User: My target is an ASCH domain-containing protein from Trebonia sp., possibly just one domain, and my binder is an antibody Fv.

Target: MKALTVRQPWASLIMCGAKDVECRTWMTAYRGPLLIHAGLALDQGALTAHAHLVPGDLPRGVLLGTVTMTACVRDHPSPWAEPGGWHWVLADPVPFTVPVEYRGKLGLWDVPGRSITALATRGPGRT

Starting design: VH: EVQLVESGGGLVKPGGSLRLSCAASGFTFSSYAMNWVRQAPGKGLEWVGRINSKSSNYPTDYAAPVKGRFTISRDDSKNTLYLQMNSLKSEDTAVYYCTTSGKIPGGPGPTNYWGQGTLVTVSS VL: QSVLTQPPSVSGAPGQRVTISCTGSSSNSAMRQSIYWYQQLPGTAPKLIIYGNSFRPSGVPDRFSASKSGPSASLAITGLQAEDEADYYCQSTDLSETVELVFGTGTKVTVL

In silico complex, binder last:
Amino acid sequence: MKALTVRQPWASLIMCGAKDVECRTWMTAYRGPLLIHAGLALDQGALTAHAHLVPGDLPRGVLLGTVTMTACVRDHPSPWAEPGGWHWVLADPVPFTVPVEYRGKLGLWDVPGRSITALATRGPGRT
Amino acid sequence: EVQLVESGGGLVKPGGSLRLSCAASGFTFSSYAMNWVRQAPGKGLEWVGRINSKSSNYPTDYAAPVKGRFTISRDDSKNTLYLQMNSLKSEDTAVYYCTTSGKIPGGPGPTNYWGQGTLVTVSS
Amino acid sequence: QSVLTQPPSVSGAPGQRVTISCTGSSSNSAMRQSIYWYQQLPGTAPKLIIYGNSFRPSGVPDRFSASKSGPSASLAITGLQAEDEADYYCQSTDLSETVELVFGTGTKVTVL
Repeated sequence: MKALTVRQPWASLIMCGAKDVECRTWMTAYRGPLLIHAGLALDQGALTAHAHLVPGDLPRGVLLGTVTMTACVRDHPSPWAEPGGWHWVLADPVPFTVPVEYRGKLGLWDVPGRSITALATRGPGRT
Repeated sequence: EVQLVESGGGLVKPGGSLRLSCAASGFTFSSYAMNWVRQAPGKGLEWVGRINSKSSNYPTDYAAPVKGRFTISRDDSKNTLYLQMNSLKSEDTAVYYCTTSGKIPGGPGPTNYWGQGTLVTVSS
Repeated sequence: QSVLTQPPSVSGAPGQRVTISCTGSSSNSAMRQSIYWYQQLPGTAPKLIIYGNSFRPSGVPDRFSASKSGPSASLAITGLQAEDEADYYCQSTDLSETVELVFGTGTKVTVL
């Protein structure tokens, strides 16, 4: 399954459903399920600006859950869409009950099918 | 402080033309896509069109009822958005708002800014 | 043609709960996108009160809440107050060809 590494708190803002657009300098033709990986880096300015939406402790170096990659456009009207880039339109976040420790990678990368099967053992409250 | 101020509304006869302006301040205007949204008296909100930023080379998109009659332009040196309305019809009577697309840097989070609107009346 | 349908009006007494539906067809690509809600007080520009289907901007009272399930979204106002008398619009984005803003048909809330 494709995965994308995102800095905190942005990764958690995506998974809670508040942030519906991720901004990148590059486009993708990929559509479908996307794993959101919280990287090791923390954006302190974003944490200050969005403190009212984020939990106290933010997990890092983990897979958080899945979203659906629905579109990649340049002029999305979302308040999360920043100018001068590509707007990755994300929908239907499904967080894992427990975040999974996993090493991140640059760009759009792959999580092996065996690892996806282990993630599918998530708790029953996800429907 | 972000401000959007529309002007140029008024009374015009059917078949006539009118140009609206939206003066922007408090943000880097050239970086943002801008929209026109209208509201007929006692009616709902209707998207009119959008012009994208300088970095995208200013592409425009229009709603079907106005396509071919309305032209959106911008002058980034004056921080001003324009709506040229030609071949006006009675159904174009509305308050016209300008509004931003996307997040504005320095804001406390998700924001969406609107002007106060300017009234266009198309009547014989 | 993306259409987001809302009831034309709803009413409630002070302190009561009212709900406003926002519905698209299953083929409506706009209903796959995030739903935003606007409040328009008489004689004023619209104000964003819900983003991301269910989140409130800073300064919006928690008696406003919203949800989305499939092709249907809902705004709820609990503890209804006289100042809540306004027009309410859902809004989404149609991405089927270009990026188009789509507003719901609008709902007038009357406080009895």

How does it sit?

Advisor: Every structure and binding verdict here is computed, with nothing measured. Numbering runs sequentially along each chain. Binder residues carry HC or LC, for heavy or light chain, and bare residues are the target's.

The Fv sits along the D75–P83 loop. HC N52 hydrogen-bonds to D75, HC K103 pairs backbones with A81, and HC Y32 rests on P83. Nearby, LC S34 and LC Y36 hydrogen-bond to D20, while LC F55 covers C16, G17, A18 and L53.

User: Can I order HC S101→M/LC G52→Q without risking binding?

Advisor: No, predicted binding drops. Methionine only grazes P77, as serine does, while glutamine adds a hydrogen bond to D20. These contacts don't explain the loss, and the start remains the working design.

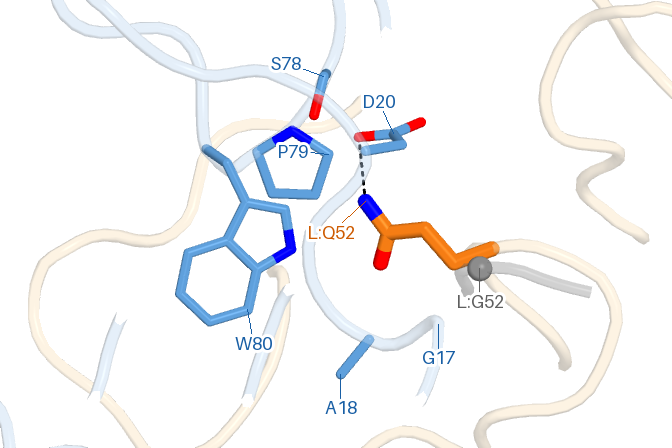
LC G52→Q near G17, A18 and D20, with the old side chain gray, the new one orange and target residues blue. Each close-up shows one of several predicted models, with close polar atoms joined by dashes; the discussion ignores those that don't recur across predictions.

User: Is HC G102→A/LC S34→N predicted to bind better?

Advisor: No, far worse. Asparagine keeps serine's bond to D20, but alanine loses glycine's light contact with H76–P79 and A81. Even a methyl may crowd that loop, though either edit could be responsible.

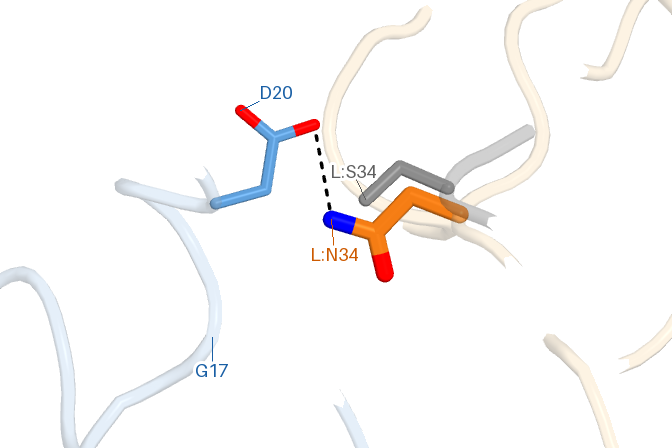
LC S34→N beside G17 and D20.

User: Should HC N52→Q keep, gain or lose binding?

Advisor: It is predicted to gain, and becomes the working design. The longer amide in CDR-H2 lies against D75 without asparagine's hydrogen bond. However, HC R50 and HC S53 now bond to D75, which plausibly more than compensates.

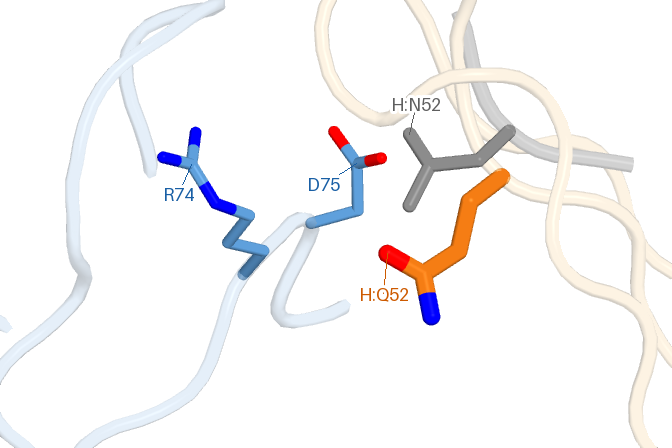
HC N52→Q beside R74 and D75.

User: Characterise the effect of HC A33→S/HC S53→T.

Advisor: Unfavourable: modelled binding suffers. HC S33 turns alanine's packing on D75 into a hydrogen bond, and HC R50 trades its backbone bond there for a salt bridge. But threonine loses the bonds HC S53 makes to D75, and HC S56 lets go too. The original network seems to suit this aspartate better.

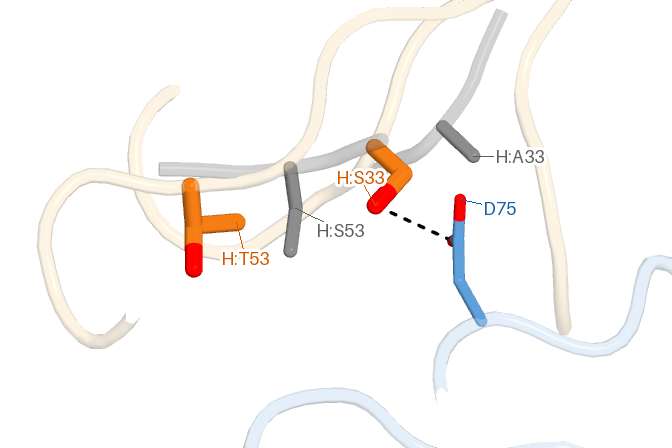
HC S53→T and HC A33→S around D75.

User: Is HC S101→G/LC Y36→L safe to order?

Advisor: Yes, predicted binding improves, so both edits enter the working design. Leucine gives up tyrosine's contacts with D20 and P79, and glycine eases off P77. Meanwhile HC G102 gains a backbone bond to S78, and HC Q52 bonds to D75. A more flexible CDR-H3 may fit the loop better.

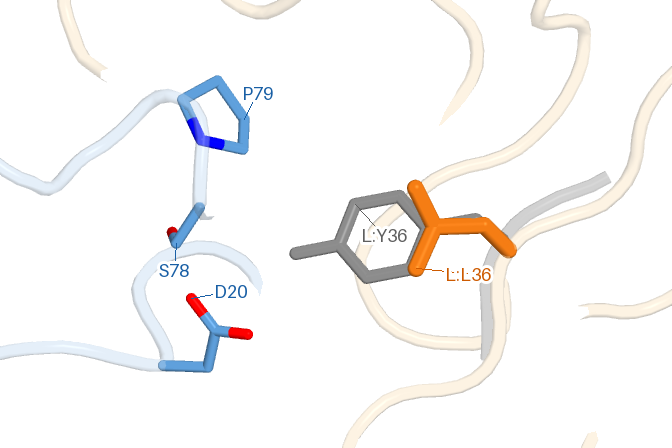
LC Y36→L near D20, S78 and P79.

User: Does LC T93→F make a better predicted binder?

Advisor: No, a far worse one. Threonine in CDR-L3 just brushes H76 and P77, whereas phenylalanine presses on both. HC G102 loses its backbone bond to P77 and HC Q52 its bond to D75, suggesting that the ring wedges the partners apart.

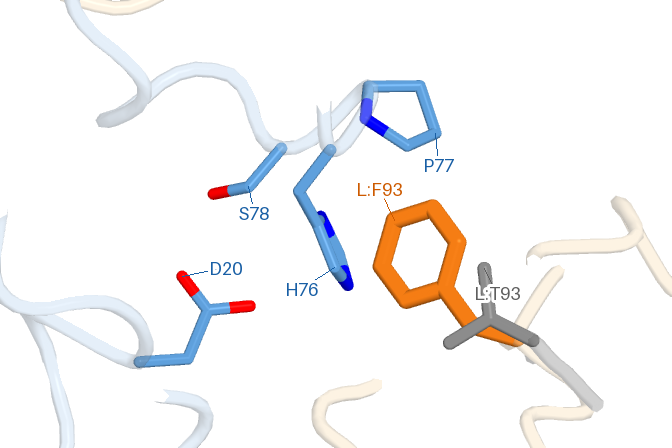
LC T93→F beside H76, P77 and S78.

User: Would HC A33→T/LC S34→G keep, gain or lose binding?

Advisor: It is predicted to lose heavily. No reliable pose emerges, so the new contacts are unknown. Threonine adds bulk where alanine meets D75, and glycine removes a hydroxyl bonded to D20. Either could matter.

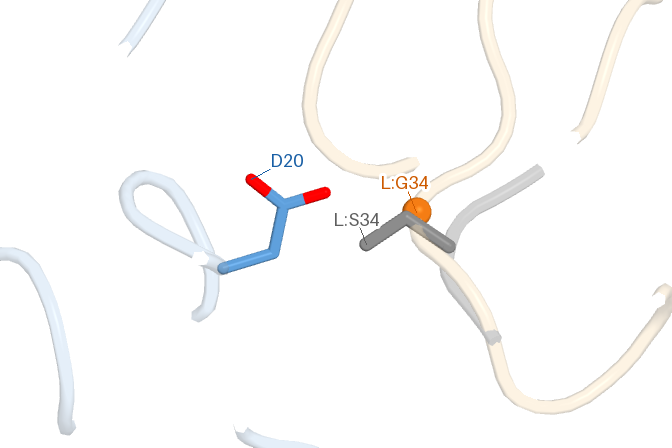
LC S34→G near D20.

User: What is the effect of restoring tyrosine with LC L36→Y?

Advisor: Neutral: predicted binding is about the same, and the working design keeps leucine. Tyrosine regains the D20 bond and P79 packing, while HC Q52 loses its D75 bond. This points to HC G101 as the source of the earlier paired gain.

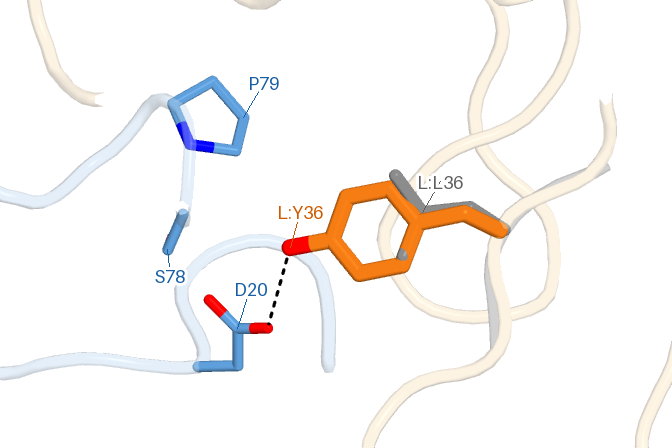
LC L36→Y near D20, S78 and P79.

User: Can I order HC A33→G/LC L36→Y without losing binding?

Advisor: Yes, the model expects an improvement, and this becomes the working design. Tyrosine again reaches D20 and P79, but is neutral alone, so glycine probably makes the difference. Removing alanine's methyl eases contact with D75, and HC R50 gains a bond to the R74 backbone, perhaps because the loop settles closer.

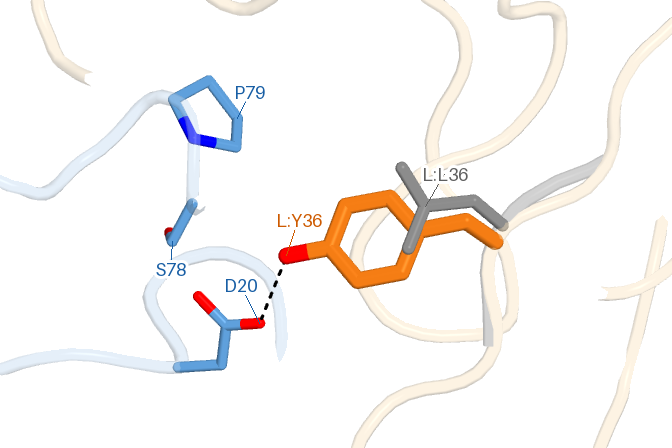
LC L36→Y with D20, S78 and P79.

User: Is the LC Y36→L/LC F55→L variant predicted to be better?

Advisor: No, worse. LC L36 keeps P79 but drops the D20 bond. LC L55 touches L53 and W80, abandoning the C16–A18 patch that phenylalanine covers. Since LC L36 is tolerated earlier, losing the broad aromatic face is the likelier cause.

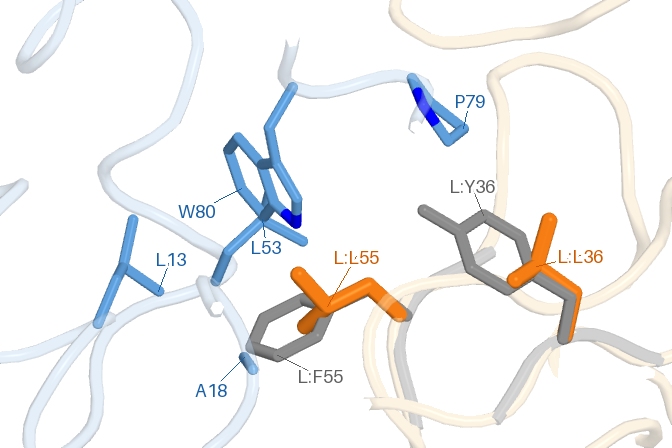
LC F55→L and LC Y36→L near A18, L53, P79 and W80, with the old binder laid onto the new pose.

User: Is HC G102→S/LC S34→R expected to keep, gain or lose binding?

Advisor: To lose a great deal. HC S102 replaces glycine's backbone bonds to P77 and S78 with a bond to the H76 backbone. Arginine, despite its positive charge, gives up the D20 hydrogen bond and reaches the G17 and L90 backbones. Both sites are disturbed, so neither edit takes sole blame.

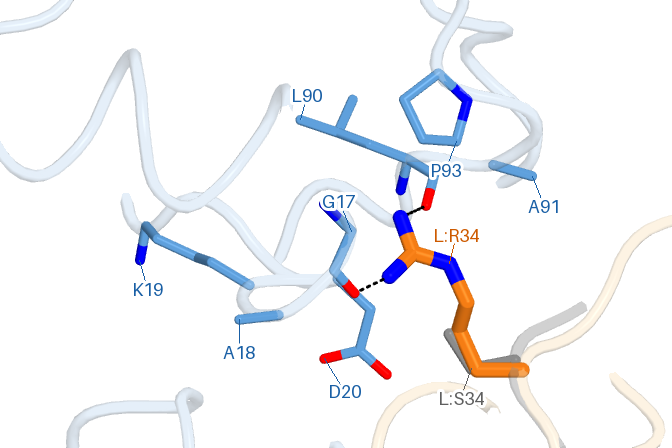
LC S34→R among G17, D20 and L90.

User: Characterise HC G33→V.

Advisor: Strongly unfavourable for predicted binding. Valine presses on D75, which glycine only skims. HC R50 gains a salt bridge but loses its bonds to the R74 and D75 backbones, and HC S53 loses its backbone bond to D75. The branched side chain seems to take space the loop needs.

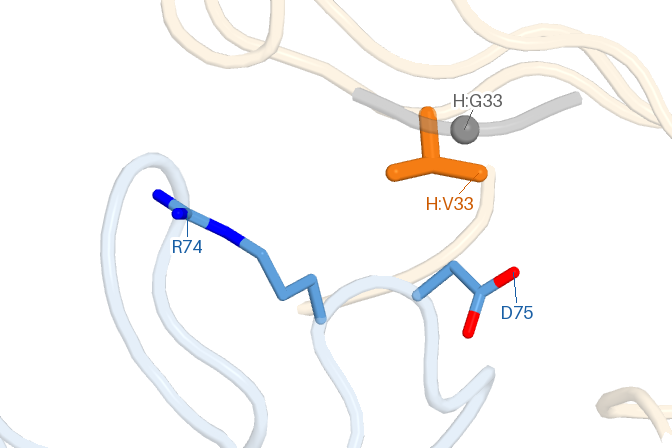
HC G33→V beside R74 and D75.

User: Can I safely order LC Y36→R/LC T93→I?

Advisor: No, predicted binding falls sharply. Arginine swaps tyrosine's D20 and P79 contacts for a bond to the P77 backbone. Isoleucine leans on P77, where threonine only brushes H76. That echoes the apparent crowding by LC F93, though arginine may contribute.

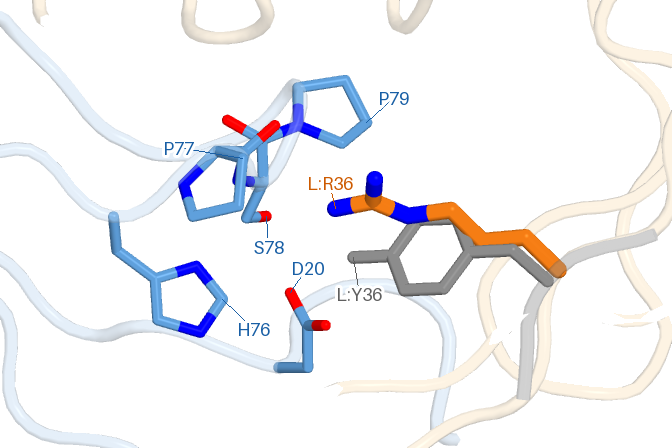
LC Y36→R near D20, P77 and P79.

User: Is HC G33→R/HC S56→R the better binder in the predictions?

Advisor: No, it is far worse. HC R33 bonds to the S78 and A81 backbones. HC R56 replaces serine's hydrogen bond to D75 with a salt bridge, but lies near the like-charged R74. The pose shifts, and HC S31 and HC Y32 leave P83. Bulk and repulsion may both count.

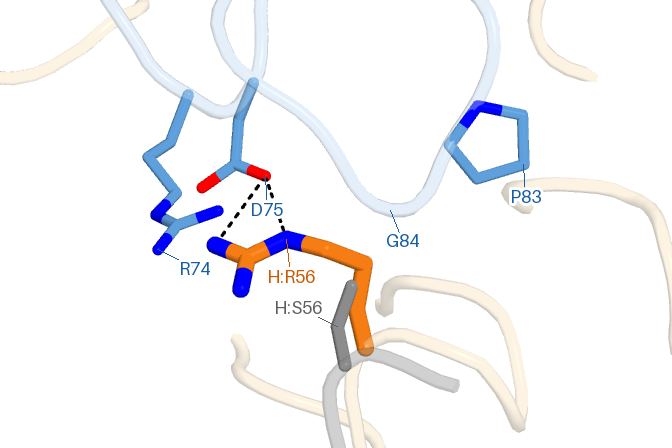
HC S56→R near R74, D75, P83 and G84, with the old binder laid onto the new pose.

User: Will HC Y32→S/LC Y36→L keep, gain or lose binding?

Advisor: A large loss is predicted. Serine loses the ring's packing on P83, leucine drops the D20 bond, and HC G102 loses its backbone bonds. Aromatic rings stack well on proline, so I suspect the CDR-H1 edit, though it isn't isolated.

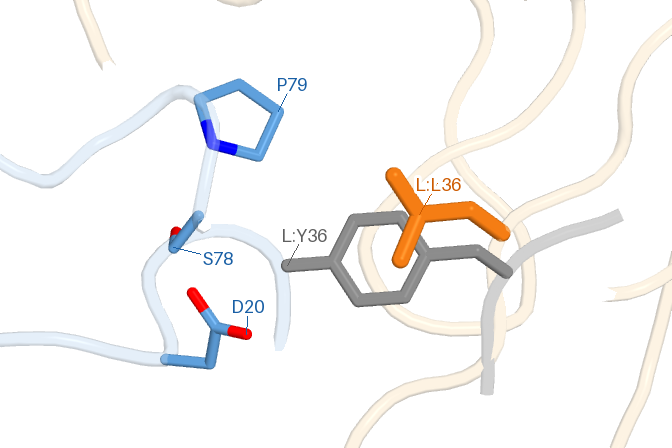
LC Y36→L beside D20, S78 and P79.

User: How does LC S34→T affect binding?

Advisor: Predicted binding is essentially unaltered, so serine stays. Threonine offers the same hydroxyl bond and packing against D20, and its extra methyl appears to fit.

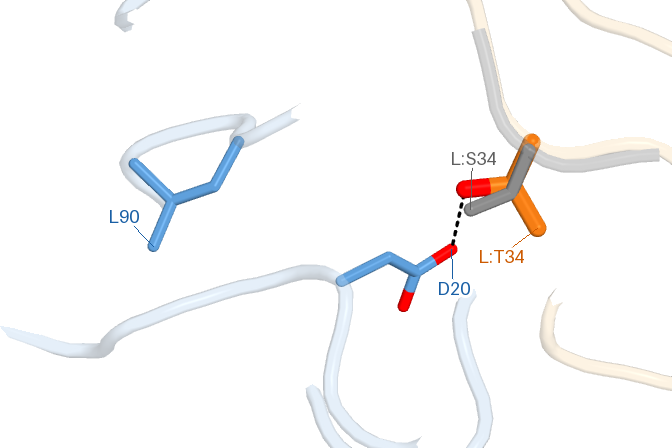
LC S34→T near D20 and L90.

User: Which design comes out best, and what does this target want?

Advisor: The best carries HC A33→G/HC N52→Q/HC S101→G, with the light chain back at its starting sequence. It is predicted to bind far better than the start, with a confidently modelled interface.

Final design: VH: EVQLVESGGGLVKPGGSLRLSCAASGFTFSSYGMNWVRQAPGKGLEWVGRIQSKSSNYPTDYAAPVKGRFTISRDDSKNTLYLQMNSLKSEDTAVYYCTTGGKIPGGPGPTNYWGQGTLVTVSS VL: QSVLTQPPSVSGAPGQRVTISCTGSSSNSAMRQSIYWYQQLPGTAPKLIIYGNSFRPSGVPDRFSASKSGPSASLAITGLQAEDEADYYCQSTDLSETVELVFGTGTKVTVL

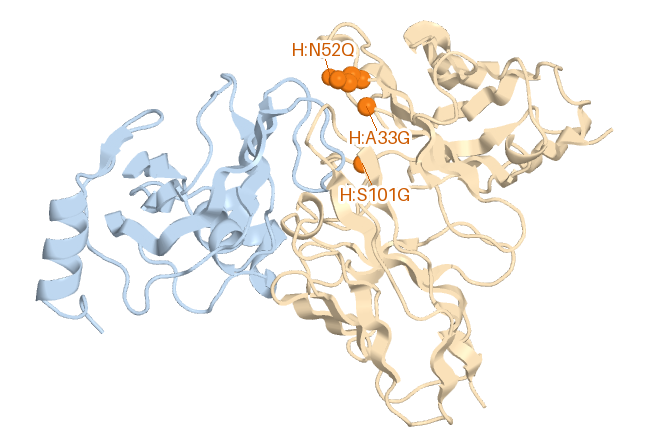
The whole final complex, target pale blue and binder pale orange, with side chains that differ from the start as orange spheres.

The predictions favour room and hydrogen bonds along the R74–P83 loop. HC R50, HC Q52, HC S53 and HC S56 surround D75, with glycine at HC 33 leaving space. Glycines at HC 101 and HC 102 appear to let CDR-H3 pair with the P77–S78 backbone, while HC K103 bonds to A81 and forms a salt bridge with E82.

At D20, a small hydroxyl residue suits LC 34, and LC 36 can be tyrosine or, in at least one background, leucine. Aromatics appear preferable at HC 32, against P83, and LC 55, over C16–A18.

Avoid bulk at HC 33 and LC 93, and be wary of any side chain at HC 102. Every variant adding arginine near these aspartates fares far worse in the predictions, although always alongside another edit.